Q: The target is a ferric uptake regulator family protein from Acinetobacter, and the binder is an antibody Fv, with each chain numbered straight along its sequence.
Target sequence: MYRFYLFEKALNILLELGYFILLNNEKQQQSIQQLIVDILDENLEGLAVDQLYIQLNLIKSCSLASVYRILSEMRRLGVVRKTEFARQKAVYTMSKQKLKCSVSDAYSNEVLPCSNQELIMDFEQLFDKYKNEFSGIDIVLYKK
Starting binder: VH: QVQLVQSGAEVKKPGASVKVSCKASGYTPDIPLIHWVRQAPGQGLEYMGWIDPNSPTTNYAQKFQGRVTMTRDTSISTVYMEVRRLRSDDTAVYYCATLTADDQVWGQGTLVTVSS VL: DIVMTQSPSSLSASVGDRVTITCRASQNIGKRLHWYQHEPGKAPKLLIYAASYLEGGVTSRFSGSGSGTDFTLTISTLQPEDFATYYCLQARSLILTFGGGTKVDIK

Here is the predicted structure of the unmutated complex.
């Protein structure tokens, strides 16, 4: 029973990742998010939002407000990481975190990394089938 | 309708300067980067640089560093491109353009003739 | 500045021919390359952006491919309205660079 529930939760998490926007959006919107990924992959040290905005707008028009909004969503999904500095602009980099699995214990209110290697491998194998549609996955397992 | 309208043709002597205007209309909410491109007679397209009408940011191609200045007047949605110390090989049609997918617009071009 | 080497500089072809034009970048530009068509007396027209995406309203006879340093524009079946000069434009650096152009003449 819990295996079926976890599988459905994993699929729903995949469907709730921001890349449903990519599946249902016009090609134009998908191209903008992909262009941001391409730009950040070519700038491993990171880019500030204004630098990213300029590089993106050399290819395809996108307002600064939209760039902030898209980056915020990509950050929430774990696709990018924001690094803040005391005396310089924050920079964004591609996150290397592709799959994150956590176990939530309702009685202790603790959230711990999943230690079940077989389960992690099953999730990785499942996610690999959809990696062309989605960039990453966060999974929360609820302990009985 | 979005459009870019440039100032009229100019005739200049070597050593003078020229300032070409480019008025952007119909853009909401923001005007995209404005690029400047020129074409000398019988030559290909030559990229000069860009200005962001929404910030003080500019970038110039290496060939034009030190001779070209791009400025903006946001109150009238206009950018300017100035070439100083003109030479006869600066004779060209100068274009302003938005060079982005889906909303690419070119100005009508401004012929600048440099002759003694 | 990134140098774009475009070839050939000119070619002659007949209506119905498949035409291939290439651009080579002096350094890796990823897929940040655009293709333009320029007819005398008209503004340049964007055909392909980001190496392979077809601009809206452009006939599917045009296609683009490549990444890194080598890029190709293909016209699958040349039509009378297609003879023009074609330019590539790299948008990887903050300073864009045109190729030298390829003039396509009808035989």
């Amino acid at each position: 029973m819990y295996r079926f529930y976890l599988f459905e939760k994993a699929l729903n998490i995949l469907l709730e990742l921001g890349y449903f926007i990519l599946l249902n959006n016009e090609k134009q919107q998908q191209s903008i998010q992909q262009l941001i990924v391409d730009i950040l992959d070519e700038n491993l040290e990171g880019l500030a939002v204004d630098q990213l905005y300029i590089q993106l707008n050399l290819i395809k028009s996108c307002s600064l407000a939209s760039v902030y909004r898209i980056l915020s969503e990509m950050r929430r999904l774990g696709v990018v990481r924001k690094t803040e500095f005391a005396r310089q602009k924050a920079v964004y980099t591609m996150s290397k975190q592709k799959l994150k699995c956590s176990v939530s214990d309702a009685y202790s209110n603790e959230v711990l990394p999943c230690s079940n290697q077989e389960l992690i491998m099953d999730f990785e194998q499942l996610f690999d089938k959809y990696k062309n549609e989605f960039s990453g996955i966060d999974i929360v397992l609820y302990k009985k | 309708q979005v459009q870019l309208v440039q100032s009229g043709a100019e005739v200049k002597k070597p050593g003078a300067s020229v300032k070409v205007s480019c008025k952007a209309s119909g853009y909401t909410p923001d005007i995209p980067l404005i690029h400047w491109v020129r074409q000398a007679p019988g030559q290909g397209l030559e990229y000069m640089g860009w200005i962001d009408p929404n910030s003080p940011t500019t970038n110039y191609a290496q060939k034009f560093q030190g001779r070209v200045t791009m400025t903006r007047d946001t109150s009238i949605s206009t950018v300017y491109m100035e070439v100083r110390r003109l030479r006869s090989d600066d004779t060209a049609v100068y274009y302003c353009a938005t060079l982005t997918a889906d909303d690419q617009v070119w100005g009508q071009g401004t012929l600048v003739t440099v002759s003694s | 500045d990134i140098v774009m080497t475009q070839s050939p500089s000119s070619l002659s072809a007949s209506v119905g021919d498949r035409v291939t034009i290439t651009c080579r970048a002096s350094q890796n530009i990823g897929k940040r390359l655009h293709w333009y068509q320029h007819e005398p007396g008209k503004a340049p027209k964007l055909l392909i952006y980001a190496a392979s995406y077809l601009e809206g309203g452009v006939t599917s006879r045009f296609s683009g491919s490549g990444s890194g340093t080598d890029f190709t524009l293909t016209i699958s079946t040349l039509q009378p309205e297609d003879f023009a000069t074609y330019y590539c434009l790299q948008a990887r650096s903050l300073i864009l660079t045109f190729g030298g152009g390829t003039k396509v003449d009808i035989k």
Every effect discussed here rests on how a structure prediction model rates the interface, so structures and outcomes alike are computed, not measured. Step 1 makes one mutation to the starting design, VL Arg32→Gln. How does it alter the way the binder recognises the target?

A: Predicted recognition worsens by a large margin, so the starting design remains the running best. There, VL Arg32 forms a salt bridge with the target's Glu42, hydrogen-bonds to its Gln55 and packs against Ile39 and Ile59. The variant's pose is too uncertain to read new contacts. A likely reason is charge: glutamine is polar but cannot pair ionically with Glu42.

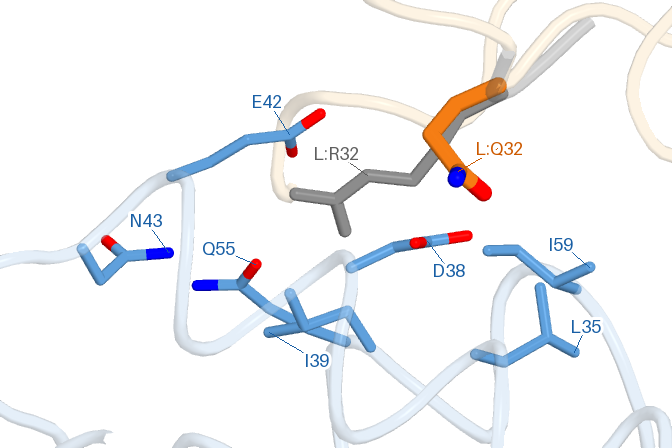
VL Arg32→Gln laid onto the earlier design's pose, with the old side chain in gray, the new one in orange and target residues including Ile39, Glu42, Gln55 and Ile59 in blue. In every panel, a dashed line is a polar contact in that particular model; the text follows the consensus of the predictions, so the two can differ.

Q: Step 2 combines VH Ala101→Phe, VL Ala91→Asn and VL Leu96→Tyr. Is this variant worth pursuing for binding?

A: No, it is predicted to bind much worse, and the starting design stays in front. VH Ala101 shares a backbone-to-backbone hydrogen bond with the target's Ile59, while VL Ala91 and Leu96 both pack on Leu58. The model gives no trustworthy placement for the replacements. Larger or more polar groups may suit this close, greasy contact poorly, but the three effects can't be separated.

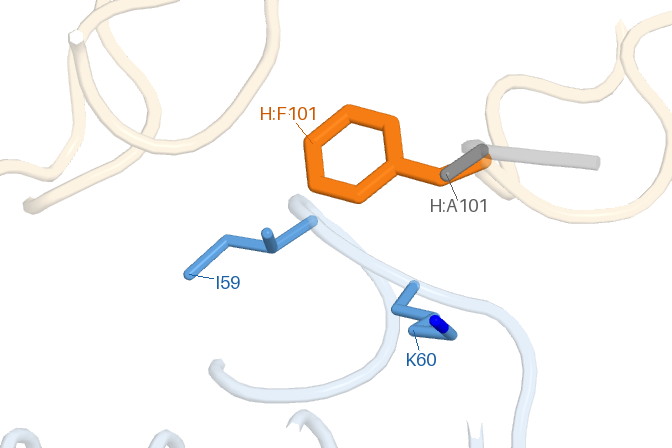
VH Ala101→Phe laid onto the earlier design's pose, near target residues Ile59 and Lys60.

Q: Step 3 takes the starting design and makes VH Asp103→Ser, VL His34→Ile and VL Leu96→Val. How would you characterise the impact on the bound state?

A: The bound state is strongly destabilised in the prediction, and the running best doesn't change. VH Asp103 has no steady contact to lose. VL His34, however, hydrogen-bonds through its side chain to the backbone of the target's Leu58 and packs on Ile59, and VL Leu96 packs on Leu58. Isoleucine's side chain cannot hydrogen-bond, which probably contributes, though the new pose is unclear and the mutations came together.

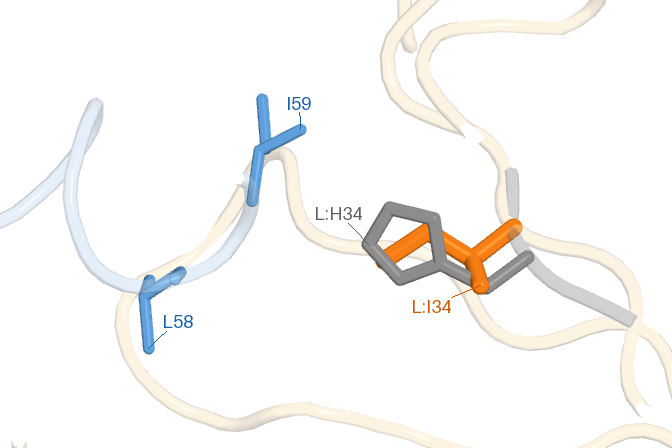
VL His34→Ile beside target residues Leu58 and Ile59.

Q: Step 4 brings VL Gly30→Asn, VL Arg32→Tyr and VL Leu96→Gln to the same starting design. Would you expect them to help this binder engage the target?

A: No, they should hinder engagement severely, so the trio is dropped. VL Gly30 makes only slight contact with the target's Glu42. The larger stakes are at VL Arg32, with its salt bridge to Glu42, and at VL Leu96, which packs on Leu58. Tyrosine offers no positive charge and glutamine is less greasy than leucine; either could matter, but no reliable pose shows which does.

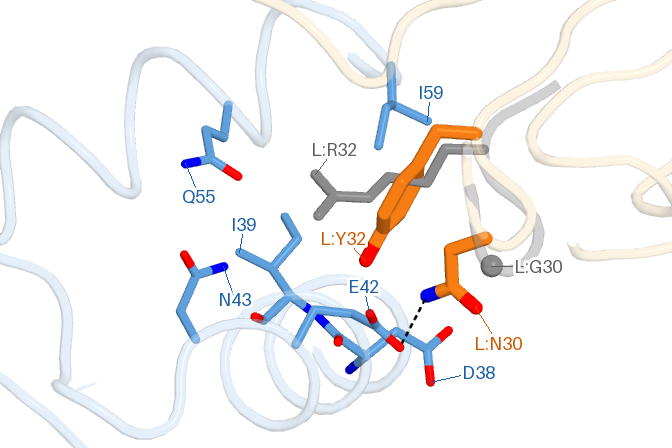
VL Arg32→Tyr and VL Gly30→Asn near target residues Ile39, Glu42, Gln55 and Ile59.

Q: Step 5 puts VH Leu33→Trp, VL Arg32→Leu and VL Arg92→Tyr into the starting design. Does this make the binder stickier to the target?

A: No, it is predicted to be less sticky, and the starting design is kept. VH Leu33 packs on the target's Asn57 and Leu58. VL Arg32 and VL Arg92 each form a salt bridge with Glu42, and the replacements remove both positive charges. That loss is a plausible cause, but the tryptophan is untested alone and the variant's contacts can't be read with confidence.

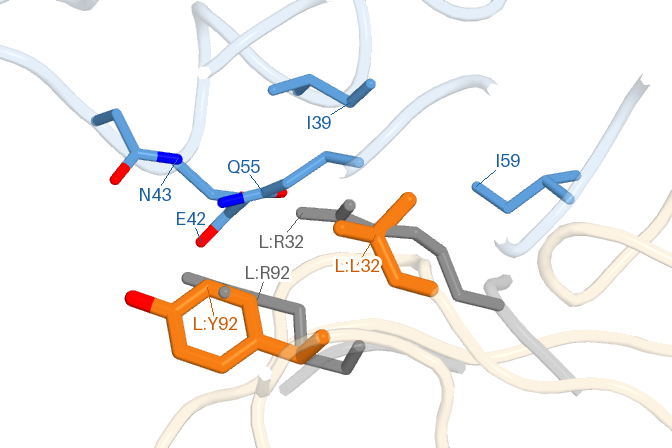
VL Arg32→Leu and VL Arg92→Tyr near target residues Ile39, Glu42, Gln55 and Ile59.

Q: Step 6 tries VL Gly30→Ala, VL Arg32→Ser and VL Tyr49→Arg, again on the starting design. Does it sacrifice binding strength?

A: Yes, predicted strength is sacrificed, and the running best holds. VL Gly30 and VL Tyr49 touch the target only lightly, the first at Glu42, the second at Ser31 and Lys60. VL Arg32 does far more, and serine is both shorter and uncharged, so it probably cannot replace those contacts. With no dependable pose, the share owed to each mutation stays open.

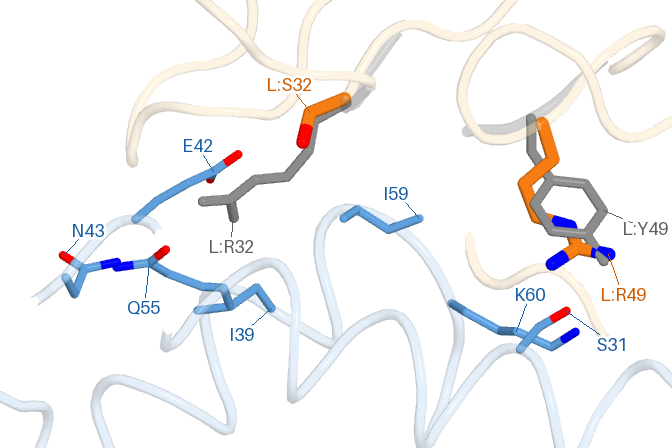
VL Arg32→Ser and VL Tyr49→Arg laid onto the earlier design's pose, near target residues Glu42, Gln55, Ile59 and Lys60.

Q: Step 7 is a single mutation to the starting design, VL His34→Val. How does it alter recognition of the target?

A: Predicted recognition worsens greatly, and the mutation is not carried forward. Since nothing else changes, the result belongs to this position. Histidine's side chain hydrogen-bonds to the backbone of the target's Leu58 and packs on Ile59. Valine is smaller and has no polar group to offer, which likely explains the drop, although its own pose is not resolved.

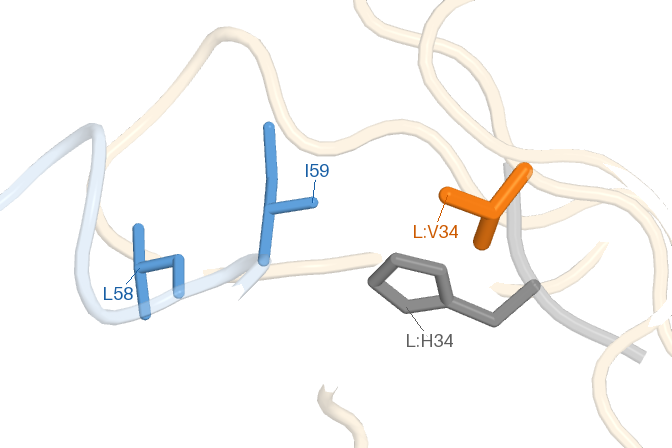
VL His34→Val beside target residues Leu58 and Ile59.

Q: Step 8 pairs VH Asp102→Asn with VL Arg32→Tyr on the starting design. Is it worth pursuing for binding?

A: No, it is predicted to bind much worse, and the starting design still leads. Two salt bridges are at stake: VH Asp102 with the target's Lys60, and VL Arg32 with its Glu42. Neither asparagine nor tyrosine normally carries the needed charge, so losing ionic pairing is the natural suspicion. The model settles on no clear pose, and the pair can't be untangled.

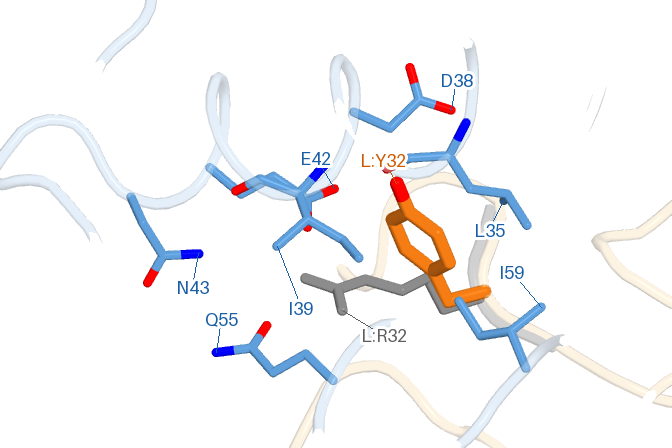
VL Arg32→Tyr laid onto the earlier design's pose, near target residues Ile39, Glu42, Gln55 and Ile59.

Q: Step 9 makes VH Leu99→Pro alone in the starting design. How would you characterise its impact on the bound state?

A: The bound state is strongly stabilised in the prediction, and this becomes the running best. Direct contacts don't explain it: VH Leu99 only grazes the target's Leu58 and Ile59, and Pro99 has no steady contact at all. Next door, VH Thr100 gains a hydrogen bond to Ser61 but loses packing there, and VL Arg32 no longer packs on Ile39. Proline's rigidity may help hold the loop in a suitable shape.

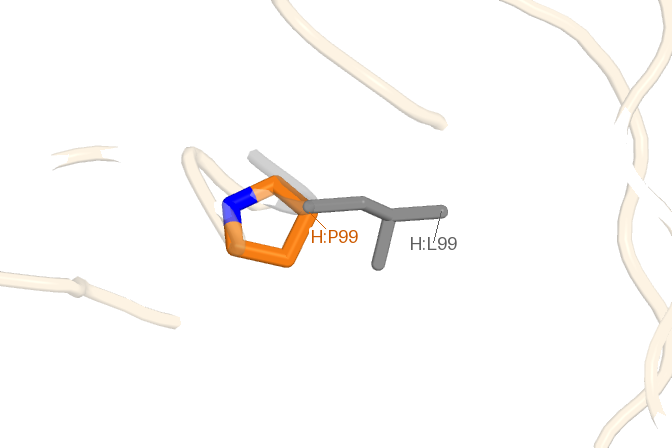
VH Leu99→Pro, with no target residue close enough to be drawn.

Q: Step 10 adds VH Thr100→Trp, VL Ser93→Ile and VL Leu96→Gly to the design with VH Pro99. Would you expect them to help the binder engage the target?

A: No, they should hinder engagement badly, and the VH Pro99 design remains the running best. VH Thr100 is busy there, hydrogen-bonding to the target's Asn57 backbone and to Ser61 while packing on Ile59 and Lys60. VL Leu96 packs on Leu58; VL Ser93 barely reaches it. Tryptophan may be too bulky for threonine's place, and glycine has no side chain to pack, but the pose is unsettled and the causes are mixed.

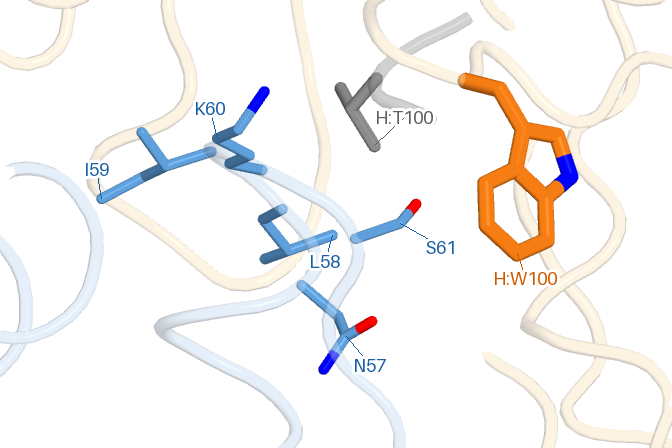
VH Thr100→Trp laid onto the earlier design's pose, near target residues Asn57, Leu58, Ile59, Lys60 and Ser61.

Q: Step 11 keeps VH Pro99 and adds VH Pro32→Gln and VH Asp52→Asn. Does this make the binder stickier?

A: Yes, it is predicted to be stickier, and both mutations join the running best. VH Pro32 only brushes the target's Ser61, whereas Gln32 hydrogen-bonds to Tyr53 and packs on Tyr53, Asn57, Cys62 and Ser63. VH residue 52 makes slight contact with Tyr53 before and after. Glutamine's longer, polar side chain is the likelier contributor, but neither mutation was tested alone.

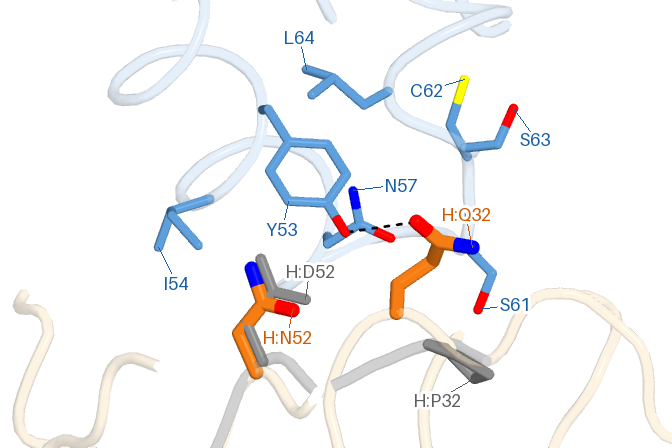
VH Pro32→Gln and VH Asp52→Asn near target residues Tyr53, Asn57, Ser61, Cys62 and Ser63.

Q: Step 12 makes VL His34→Trp alone in that improved design. Does it sacrifice binding strength?

A: Yes, much of the predicted strength is sacrificed, so VL His34 stays. Trp34 still packs on the target's Ile59 but loses histidine's hydrogen bond to the Leu58 backbone. The whole pose shifts, and VH Thr100 loses its packing on Leu58 and Ile59 and its hydrogen bond to Ser61. The large ring probably fits poorly among its present neighbours.

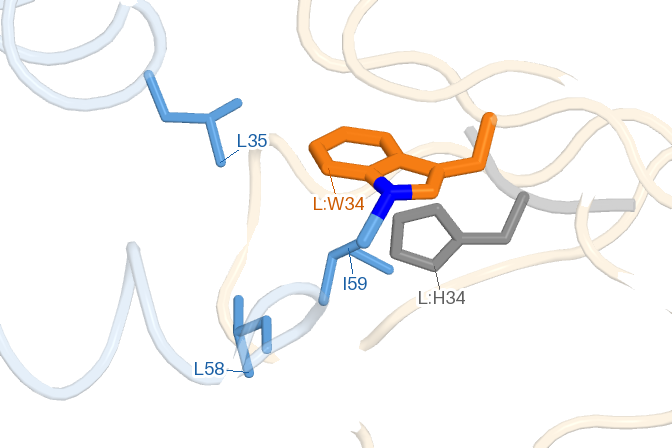
VL His34→Trp near target residues Leu35, Leu58 and Ile59.

Q: Step 13 returns to the running best and makes VL Tyr49→Glu. How does this alter recognition?

A: Predicted recognition worsens greatly, and VL Tyr49 is retained. Its side chain hydrogen-bonds to the backbone of the target's Gln30 and packs on that residue. Glu49 instead forms a salt bridge with Lys60, while VH Thr100 again loses its packing on Leu58 and Ile59 and its bond to Ser61. The new ionic pair apparently doesn't make up for losing the aromatic ring and those contacts.

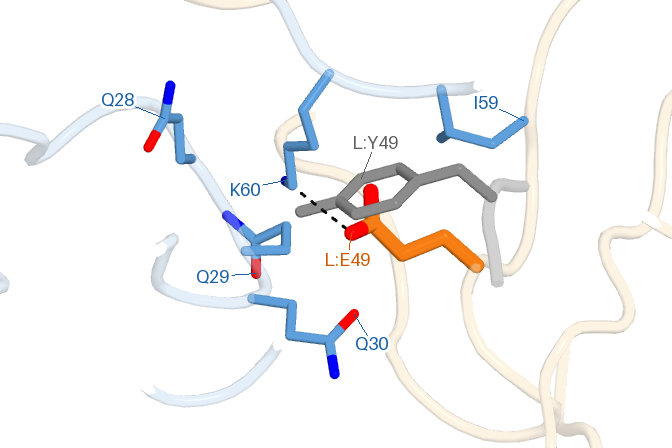
VL Tyr49→Glu near target residues Gln28, Gln29, Gln30, Ile59 and Lys60.

Q: Step 14 combines VL Tyr49→Thr with VL Leu96→Met in the running best. Is it worth pursuing for binding?

A: No, it is predicted to bind much worse, and neither mutation is kept. Thr49 packs on the target's Ile59 but gives up the contacts with Gln30. Met96 packs on Leu58 just as leucine does, so the contacts show no fault there. The pose shifts as well, costing VH Thr100 its packing. The smaller, non-aromatic residue at 49 may be to blame, though the pair was not split.

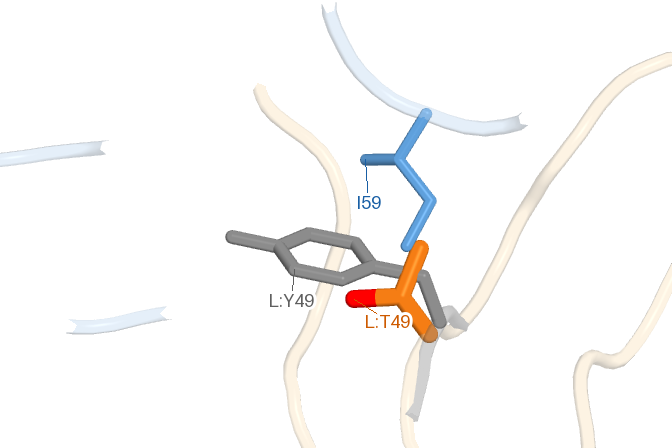
VL Tyr49→Thr near the target's Ile59, with the old binder laid onto the new pose.

Q: Step 15 applies VH Gln32→Leu, VH Thr100→Glu and VL Ala91→Val to the running best. How would you characterise the impact on the bound state?

A: The bound state is strongly destabilised in the prediction, and the running best stands. Leu32 still packs on the target's Tyr53 but loses glutamine's hydrogen bond and its other contacts. Glu100 packs on Leu58, Ile59 and Lys60 without threonine's hydrogen bond to Ser61. Val91 packs on Leu58 as alanine did. Lost polar contacts are a reasonable explanation, shared between two VH positions that can't be separated here.

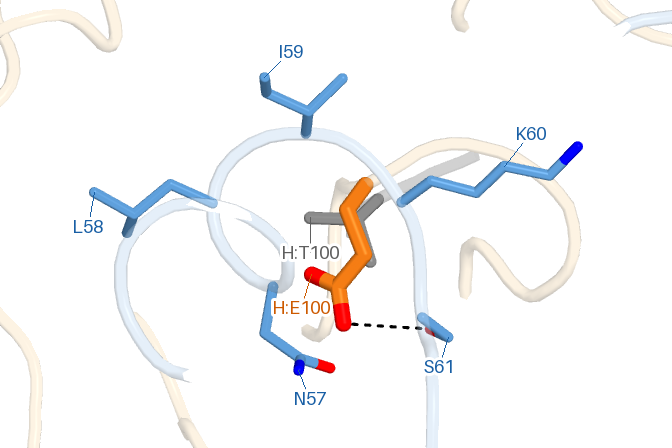
VH Thr100→Glu near target residues Asn57, Leu58, Ile59, Lys60 and Ser61.

Q: Step 16 makes VL Tyr53→Leu alone in the running best. Would you expect it to help the binder engage the target?

A: No, predicted engagement seems about unaffected, so the mutation is not adopted. VL Tyr53 hydrogen-bonds to the target's Gln30 and packs on it. Leu53 has no steady contact, and VL Tyr49 also loses its bond to the Gln30 backbone. Contacts with Gln30 therefore seem to contribute little.

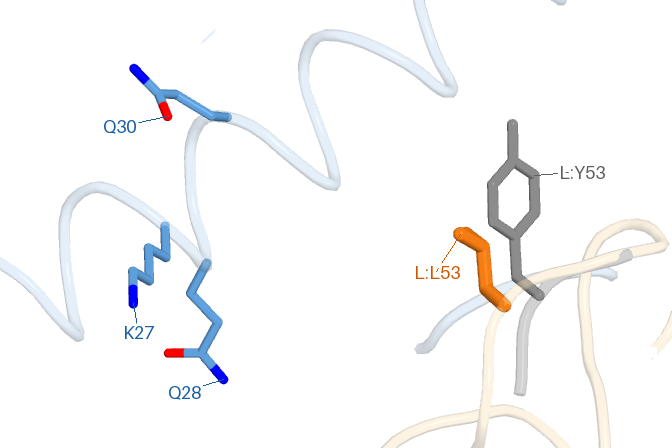
VL Tyr53→Leu near target residues Lys27, Gln28 and Gln30.

Q: Step 17 combines VH Asn52→Asp, which restores the original residue, with VL Arg32→Gln and VL His34→Trp in the running best. Does this make the binder stickier?

A: Yes, it is predicted to be stickier, and it becomes the running best. Asp52 now hydrogen-bonds to the target's Tyr53 and packs on it. Gln32 gives up the salt bridge with Glu42 but hydrogen-bonds to Asn43 and Gln55 and packs on Leu47. Trp34 packs on Gln55, Leu58 and Ile59. The pose shifts too. Gln32 and Trp34 each fared badly alone in earlier designs, so they may depend on each other or on the changed surroundings; no variant settles which.

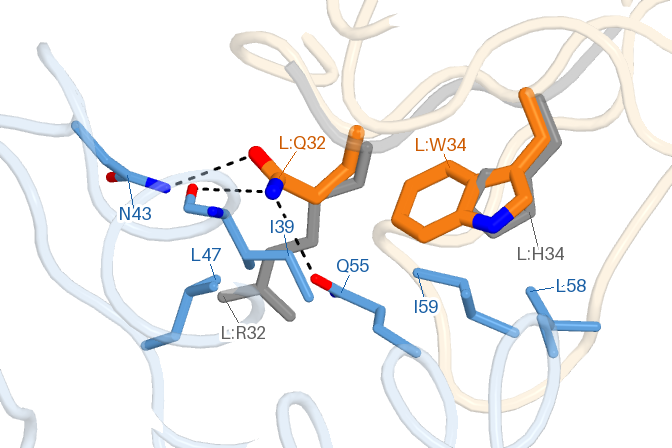
VL Arg32→Gln and VL His34→Trp near target residues Asn43, Leu47, Gln55, Leu58 and Ile59, with the old binder laid onto the new pose.

Q: Which design finishes best?

A: The one from step 17, predicted to be far better than the start. It carries VH Pro32→Gln and Leu99→Pro, and VL Arg32→Gln and His34→Trp.
Final binder: VH: QVQLVQSGAEVKKPGASVKVSCKASGYTPDIQLIHWVRQAPGQGLEYMGWIDPNSPTTNYAQKFQGRVTMTRDTSISTVYMEVRRLRSDDTAVYYCATPTADDQVWGQGTLVTVSS VL: DIVMTQSPSSLSASVGDRVTITCRASQNIGKQLWWYQHEPGKAPKLLIYAASYLEGGVTSRFSGSGSGTDFTLTISTLQPEDFATYYCLQARSLILTFGGGTKVDIK

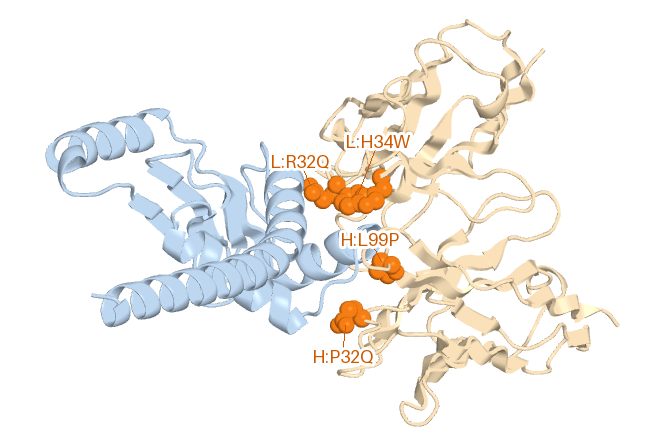
The whole final complex, with the target in pale blue, the binder in pale orange and the side chains that differ from the start as orange spheres.

Q: What does this target want from a binder?

A: The predictions favor a greasy centre with polar and charged contacts around it. The target's Ile54, Leu58 and Ile59 form that centre. VL Leu96 packs there, and every design that replaced it did worse, though always alongside other mutations. VL 34 needs either histidine or, with Gln32 and the other changes of step 17, tryptophan; valine alone fails.

At VL 32, arginine suits the earlier pose and glutamine the final one, so polar reach towards Gln55 seems worth keeping. VL Tyr49 is best left aromatic: glutamate fails alone, and arginine and threonine fail in company. In the final pose it packs on Leu35, Asp38 and Ile59. Acidic target residues favor basic partners, as with VL Lys31 at Asp41 and VL Arg92 at Glu45.

On VH, Pro99 has the clearest support, having been tested alone. Gln32 and Asp52 both meet Tyr53, though their separate value is unproven. Thr100 is best kept small, since tryptophan and glutamate appear only in failed combinations. Avoid trading hydrogen-bonding groups for plain greasy ones at VL 34, and avoid judging a residue apart from its neighbours.